# Fitting a helical minibinder to a Cyclobacterium qasimii response regulator

The target, a two-component response regulator from Cyclobacterium qasimii, or possibly one domain of it: MNSGRFILIDNDAVNNFLCKLYIKRVSPEIEIVDFILAKECFRYLEEAYSNNSPKPTVLFLDIIMPIMSGWDFLENFNLLDQKIKDQITIYILSSSVDSKDIDFSANNKYIKEYLVKPITLKAIETVYKENNFAS

The starting minibinder, of 77 residues: DRLERLYRIGEQLLDAYDRFIDDGESFSEIREDISDFDDDDSSFISEFLADGDLSDEAIQRRYLQALRRLLEKFERQ

The predicted pose of the binder on its target:
Amino acid sequence: MNSGRFILIDNDAVNNFLCKLYIKRVSPEIEIVDFILAKECFRYLEEAYSNNSPKPTVLFLDIIMPIMSGWDFLENFNLLDQKIKDQITIYILSSSVDSKDIDFSANNKYIKEYLVKPITLKAIETVYKENNFAS
Amino acid sequence: DRLERLYRIGEQLLDAYDRFIDDGESFSEIREDISDFDDDDSSFISEFLADGDLSDEAIQRRYLQALRRLLEKFERQ
């Protein structure tokens, strides 16, 4: 029985689909929630994560998105209740190889790691193990 | 039914891509093992495995295009 969750934020449904395929290979039963609009994720976070009960969550965040970029998401994420933020580990998953984006993410306390698209099975396996989703 | 087919074909595309990229298998080896692909949905896999001397980057782009076309088909129909 898995107690964790993956959240995927990417405006390109292909990347969300690919992530789901790999995650299902690693853990067929783990909960996956995906969003193509970052605003919808915020509504979800505020509604679903407002209690004290921990639920380990990995969030894959694309940087290059229209309307609300991944950087805009992170600024607003910082403003969320600490109880919500404590449950979430953020990985950037982006096609950008710009050193400024990578360096900026390395200096952000909420970002665990910067991953370059496309996501691989090995990357998902590593993330899954690092976050102790296996019971 | 449609969602099951979407994920089944998506898994087959992913398996072919991973075998090529991660395991170093040739397209001819992968095509032989996947010869059971049938019907109108197999075109996405055949298109991905079409002959050609492509760089790893070109193969990756072709793979992502196949996934996109698959998703578009299932969204519009």
């Amino acid at each position: 029985m898995n107690s964790g969750r993956f959240i995927l934020i990417d405006n390109d449904a292909v990347n969300n689909f690919l992530c789901k395929l790999y995650i299902k290979r690693v853990s067929p039963e783990i909960e996956i929630v995906d969003f193509i609009l970052a605003k919808e994720c915020f509504r979800y976070l505020e509604e679903a994560y407002s209690n004290n009960s921990p639920k380990p969550t990995v969030l894959f965040l694309d940087i290059i998105m229209p309307i609300m970029s991944g950087w805009d998401f992170l600024e607003n994420f910082n403003l969320l209740d600490q109880k919500i933020k404590d449950q979430i580990t953020i990985y950037i998953l982006s096609s950008s190889v710009d050193s400024k984006d990578i360096d900026f993410s390395a200096n952000n306390k909420y970002i665990k790691e910067y991953l370059v698209k496309p996501i691989t099975l090995k990357a998902i396996e590593t993330v899954y193990k690092e976050n102790n989703f296996a019971s | 039914d449609r969602l099951e087919r979407l994920y089944r074909i998506g898994e087959q595309l992913l398996d072919a891509y991973d075998r090529f990229i991660d395991d170093g298998e040739s397209f001819s080896e992968i095509r032989e093992d996947i010869s059971d692909f049938d019907d109108d949905d197999s075109s996405f896999i055949s298109e991905f495995l079409a002959d050609g001397d492509l760089s790893d980057e070109a193969i990756q782009r072709r793979y992502l295009q196949a996934l996109r076309r698959l998703l578009e088909k299932f969204e519009r129909q």

The site on the target was a largely helical surface, with a hydrophobic strip of A13, V14, F17, L18, L21 and Y22 running from acidic D12 to basic K24 and R25. The starting binder covered it with L6, Y7 and L14 from helix 1 and Y63, L67 and L71 from helix 4. At one end, binder R68 formed a salt bridge with target D12; at the other, binder E11 and D18 paired with target R25.

Nothing was measured in a laboratory: all structures and mutation effects were computed.

## Trial 1: Y17Q

With Y17Q, the binder was predicted to bind far less avidly than the starting design, which remained the current lead. Binder Y17, in helix 1, had no stable target contact, yet the variant could not be placed reliably on the target. The contacts did not explain this; the ring may have supported the binder's own fold.

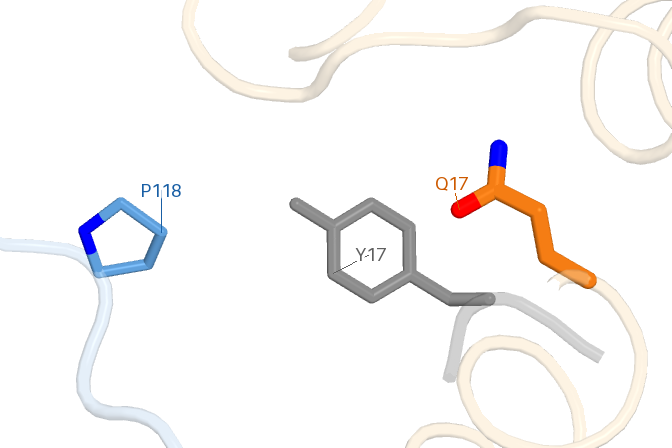
Y17Q overlaid on the earlier pose near target P118, with the old side chain gray, the new one orange and the target blue. Throughout, dashed lines are the polar contacts of just the one model drawn; the discussion ignores those that don't recur across predictions.

## Trial 2: E11D/L14Y

Computationally, the binder carrying E11D/L14Y bound much less favorably than the current lead, and no dependable binding mode emerged. In helix 1, binder L14 had nestled against target L21, Y22 and R25, while binder E11 reached target L21 and R25. Tyrosine may have crowded this spot, although its effect was not separated from that of shortening the acid.

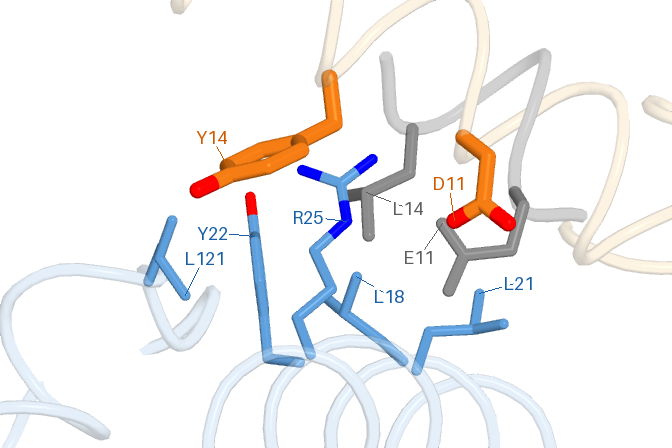
E11D/L14Y on the earlier pose, with target L18, L21, Y22, R25 and L121.

## Trial 3: L14E/R68Q

With L14E/R68Q, modelled binding came out far weaker than for the current lead, and the geometry of the complex became uncertain. Glutamate put a charge where binder L14 had covered target L21 and Y22, and glutamine removed the charge that paired with target D12. Either could have been costly.

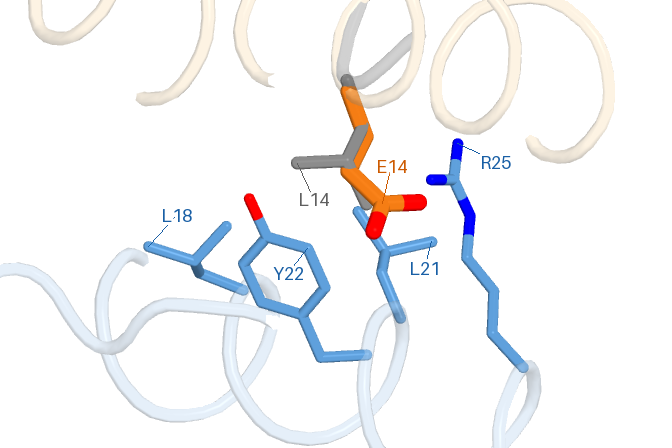
L14E on the earlier pose, with target L18, L21, Y22 and R25.

## Trial 4: Y7F/R68L

The affinity prediction for Y7F/R68L was a steep decline from the current lead, with no convincing complex. Phenylalanine kept the ring that binder Y7 had laid against target F17, L21 and K24. Leucine could not reproduce the salt bridge from binder R68 to target D12, making it the likelier cause on chemical grounds.

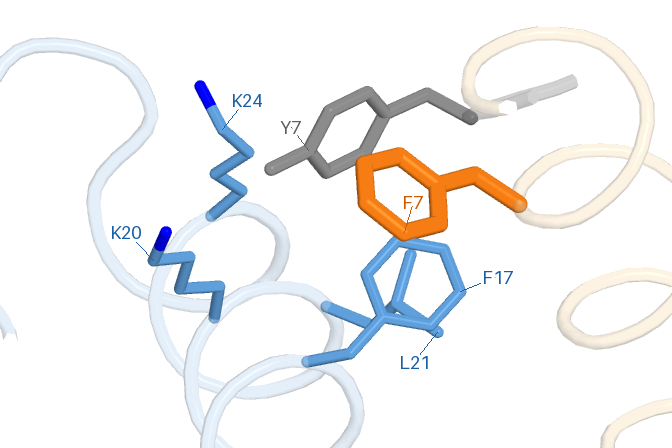
Y7F on the earlier pose, with target F17, K20, L21 and K24.

## Trial 5: L64K/L70Y

The L64K/L70Y variant's predicted affinity sank far below that of the current lead. Both helix 4 leucines had only grazed the target, binder L64 at target V14 and L18, and binder L70 at target F17. Such light contacts hardly explained why the variant found no clear placement, though added charge or bulk beside the hydrophobic strip may have disturbed packing.

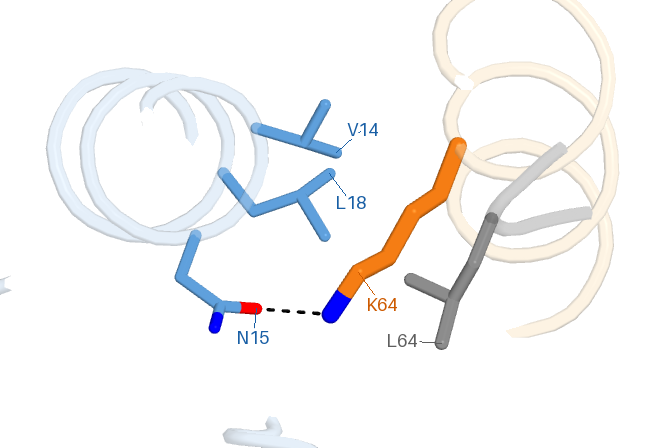
L64K beside target V14, N15 and L18.

## Trial 6: D22E/L71Y

D22E/L71Y seemed to enhance predicted affinity, and the variant became the current lead. Binder Y71 in helix 4 covered target A13, V14 and F17, as leucine had, while binder position 22 in helix 1 made no lasting contact with either acid. The broader ring may have fitted this patch better, but neither mutation was tested alone.

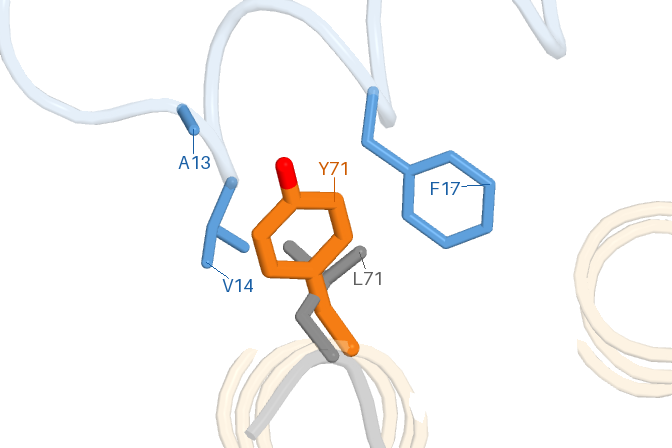
L71Y with target A13, V14 and F17.

## Trial 7: Y63F

With Y63F, the binder was expected to bind more avidly than the current lead, and the mutation was carried forward. Binder Y63 in helix 4 had merely brushed target L18 and Y22, whereas phenylalanine settled against that leucine. Binder L67 also gained contact with target V14, and binder E11 packed against target R25, although binder L70 left target F17. Removing the hydroxyl plausibly let the ring sit more comfortably in nonpolar surroundings.

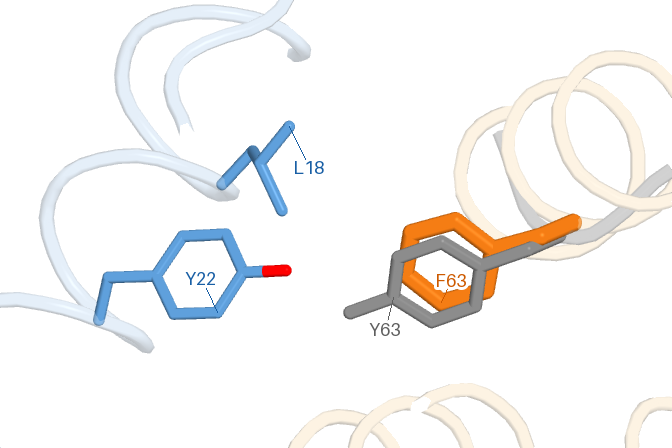
Y63F with target L18 and Y22.

## Trial 8: D18K/R68E

Computationally, the binder carrying D18K/R68E compared very unfavorably with the current lead and had no reliable bound orientation. Binder D18 had paired with target R25, and binder R68 with target D12. Reversing both charges presumably turned attraction into repulsion at each end of the strip.

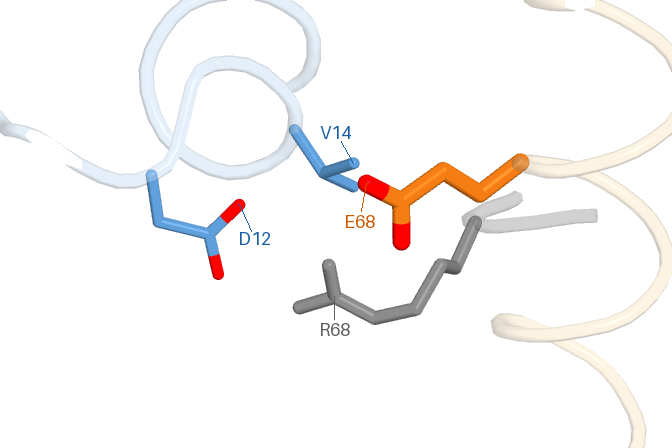
R68E on the earlier pose, with target D12 and V14.

## Trial 9: S35G/F44V

With S35G/F44V, predicted binding came out stronger than for the current lead, and both mutations were kept. Binder positions 35, in a loop, and 44, in helix 3, had no persistent target contact before or after. The contacts thus offered no explanation, though an effect on the binder's fold was possible.

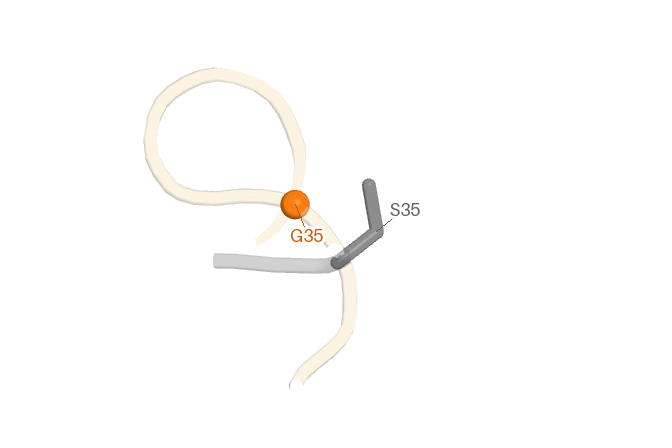
S35G, with no target residue near enough to draw.

## Trial 10: E11D/Y71I

The affinity prediction for E11D/Y71I showed no real departure from the current lead, which was retained. Binder D11 kept the salt bridge to target R25 and exchanged packing for a backbone hydrogen bond. Binder I71 lost target A13 but still covered target V14 and F17, suggesting that a ring was not essential there.

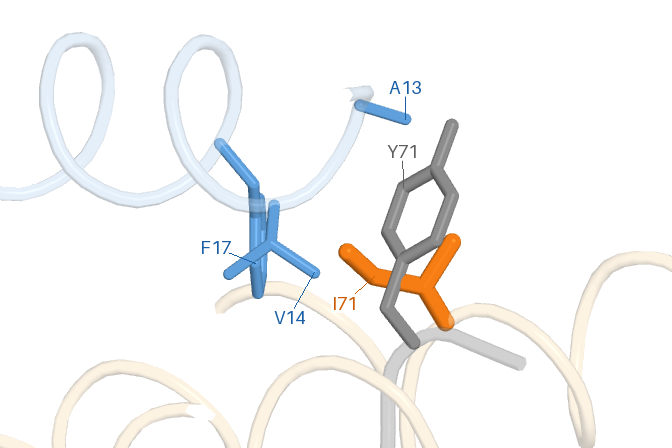
Y71I with target A13, V14 and F17.

## Trial 11: Y7F/E11D

The Y7F/E11D variant's computed affinity stayed about level with the current lead, and it was not adopted. Binder F7 lost the hydrogen bond to target K20 but still lay against target F17, K20 and K24, while binder D11 again paired with target R25. This tolerance pointed to L14Y and R68L as the likelier liabilities in trials 2 and 4, although the background had since changed.

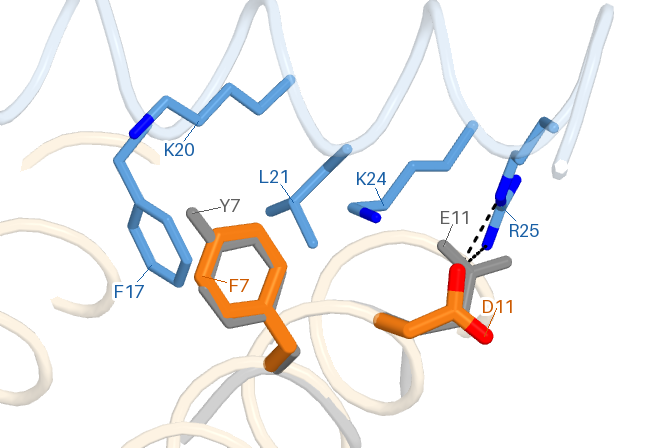
Y7F/E11D with target F17, K20, L21, K24 and R25.

## Trial 12: D18V/F20I

D18V/F20I seemed to enhance modelled affinity, and this helix 1 variant became the current lead. Binder D18 had hydrogen-bonded to target Y22 and formed a salt bridge with target R25; valine simply rested against that arginine. Binder position 20 had no regular target contact in either form.

Elsewhere, binder F63 gained target Y22 and binder L64 gained target L18. Against this, binder E11 lost target R25, binder Q60 lost target P118, and binder E22 approached the like charge of target E125. Better nonpolar packing may have outweighed those costs, but neither mutation could be credited separately.

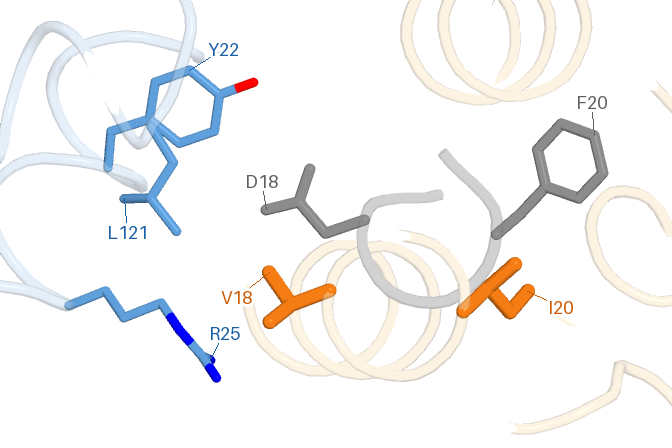
D18V/F20I with target Y22, R25 and L121.

## Trial 13: L6Y/R68M

With L6Y/R68M, the binder was predicted to bind far less avidly than the current lead. Binder Y6 lost the leucine's contact with target F17, and binder M68 still touched target V14 but could not pair with target D12. The hydrogen bond from binder Y7 to target K20 also vanished, as did the contact of binder V18 with target R25, suggesting a broader loosening of helix 1.

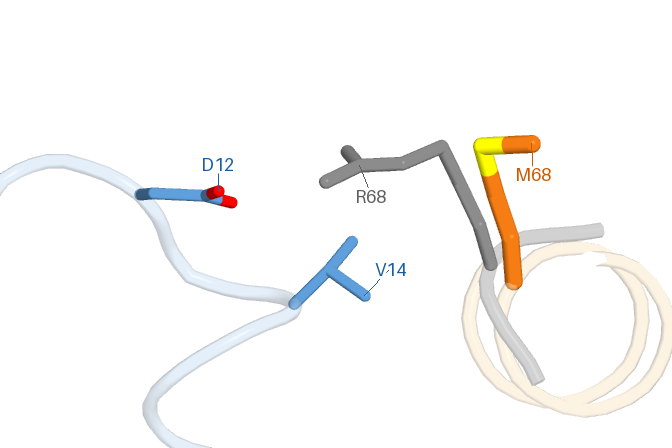
R68M with target D12 and V14.

## Trial 14: E22N/L67F

Computationally, the binder carrying E22N/L67F bound less favorably than the current lead. Binder N22 removed the like-charge pairing with target E125 and skimmed target L121, while binder F67 met target F17, L18 and L21, as leucine had. However, binder F63, L64 and L70 lost their contacts with target Y22, L18 and F17, respectively. The larger ring may have propped helix 4 away from the surface.

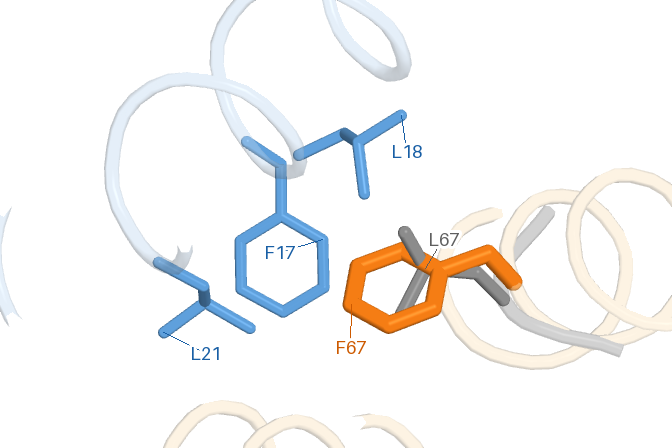
L67F with target F17, L18 and L21.

## Trial 15: R68I/L70D

With R68I/L70D, computed binding came out far weaker than for the current lead, leaving no trustworthy model of the complex. Isoleucine removed the charge facing target D12, and aspartate replaced a leucine that had rested on target F17. Both the missing ion pair and the acid beside a nonpolar ring could have contributed.

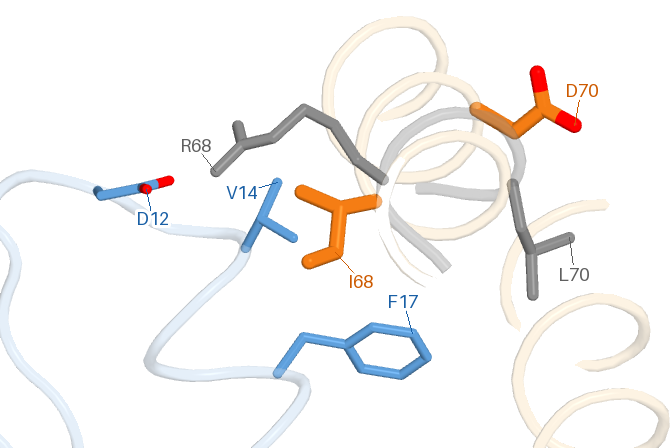
R68I/L70D on the earlier pose, with target D12, V14 and F17.

## Trial 16: L6F

The affinity prediction for L6F was a decline from the current lead. Binder F6 in helix 1 touched target F17 just as leucine had, so the contacts gave no clear cause. Together with L6Y, the result suggested that leucine fitted this space better than a rigid ring.

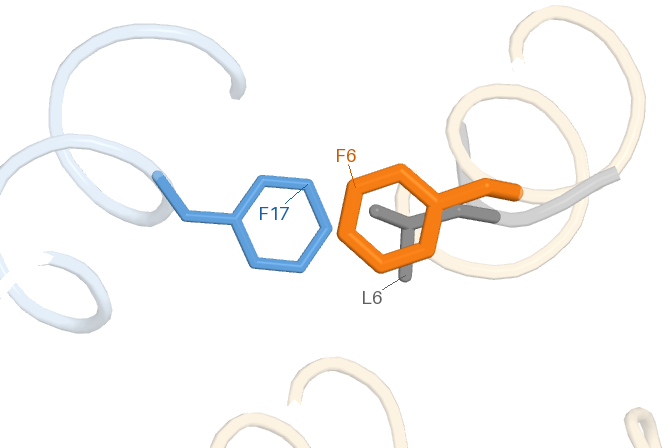
L6F with target F17.

## Trial 17: I21M

The I21M variant's predicted affinity stayed roughly level with the current lead, and the mutation was not kept. Neither side chain at this helix 1 position engaged the target consistently, and the exchange preserved hydrophobic character.

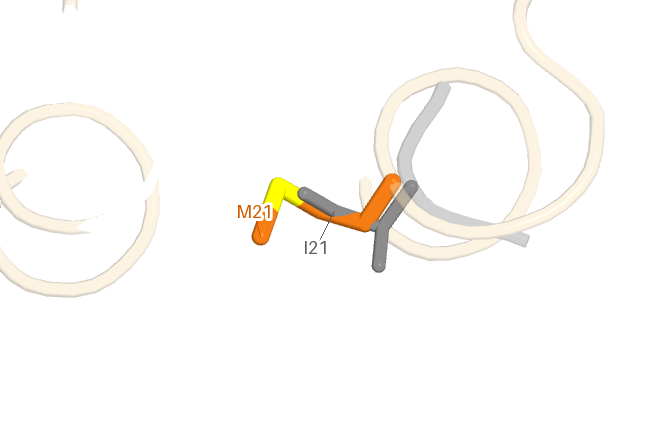
I21M, with no target residue near enough to draw.

## Trial 18: L14I/V18E

L14I/V18E seemed to leave computed affinity intact, and the current lead stood. Binder I14 kept target L21 and Y22 but lost target R25. Binder E18 gave up valine's contact with that arginine, hydrogen-bonding to target Y22 and lying against target Y22 and L121. In helix 4, binder Q60 and L67 regained target P118 and V14, while binder F63 and L64 lost target Y22 and L18. Gains and losses apparently balanced.

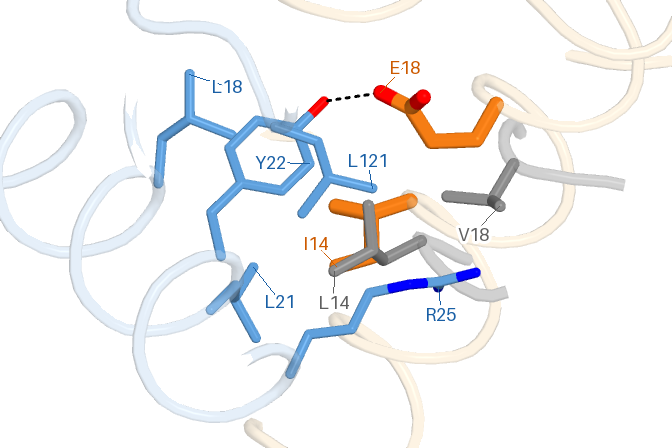
L14I/V18E with target L18, L21, Y22, R25 and L121.

## The resulting design and the target's preferences

The best design came from trial 12 and carried D18V/F20I/D22E/S35G/F44V/Y63F/L71Y. Its predicted binding was far better than at the start, and its interface was modelled with confidence.

Its sequence: DRLERLYRIGEQLLDAYVRIIEDGESFSEIREDIGDFDDDDSSVISEFLADGDLSDEAIQRRFLQALRRLYEKFERQ

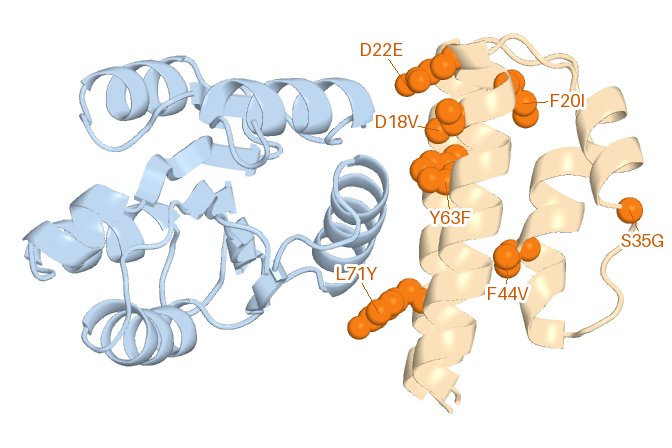
The final complex, with the target pale blue, the binder pale orange and the side chains changed from the start as orange spheres.

The predictions favored closely fitted hydrophobic side chains along the target's strip. On binder helix 4, this meant phenylalanine rather than tyrosine at 63, leucines at 64, 67 and 70, and tyrosine or isoleucine at 71. On binder helix 1, it meant leucine at 6, an aromatic ring at 7 with an optional hydroxyl, and leucine or isoleucine at 14.

They also favored keeping binder R68 opposite target D12: every replacement fared far worse, though each came with a second mutation. The other end was more permissive, with binder D15 supplying the final salt bridge to target R25 and binder position 18 accepting valine or an acid.

The predictions argued against aromatic bulk at binder position 6 and against exchanging binder Y17 for glutamine, despite its lack of stable target contact. On the weaker evidence of paired mutations, they also favored avoiding rings at binder positions 14, 67 and 70, charges at 14, 64 and 70, and charge reversals facing target D12 and R25.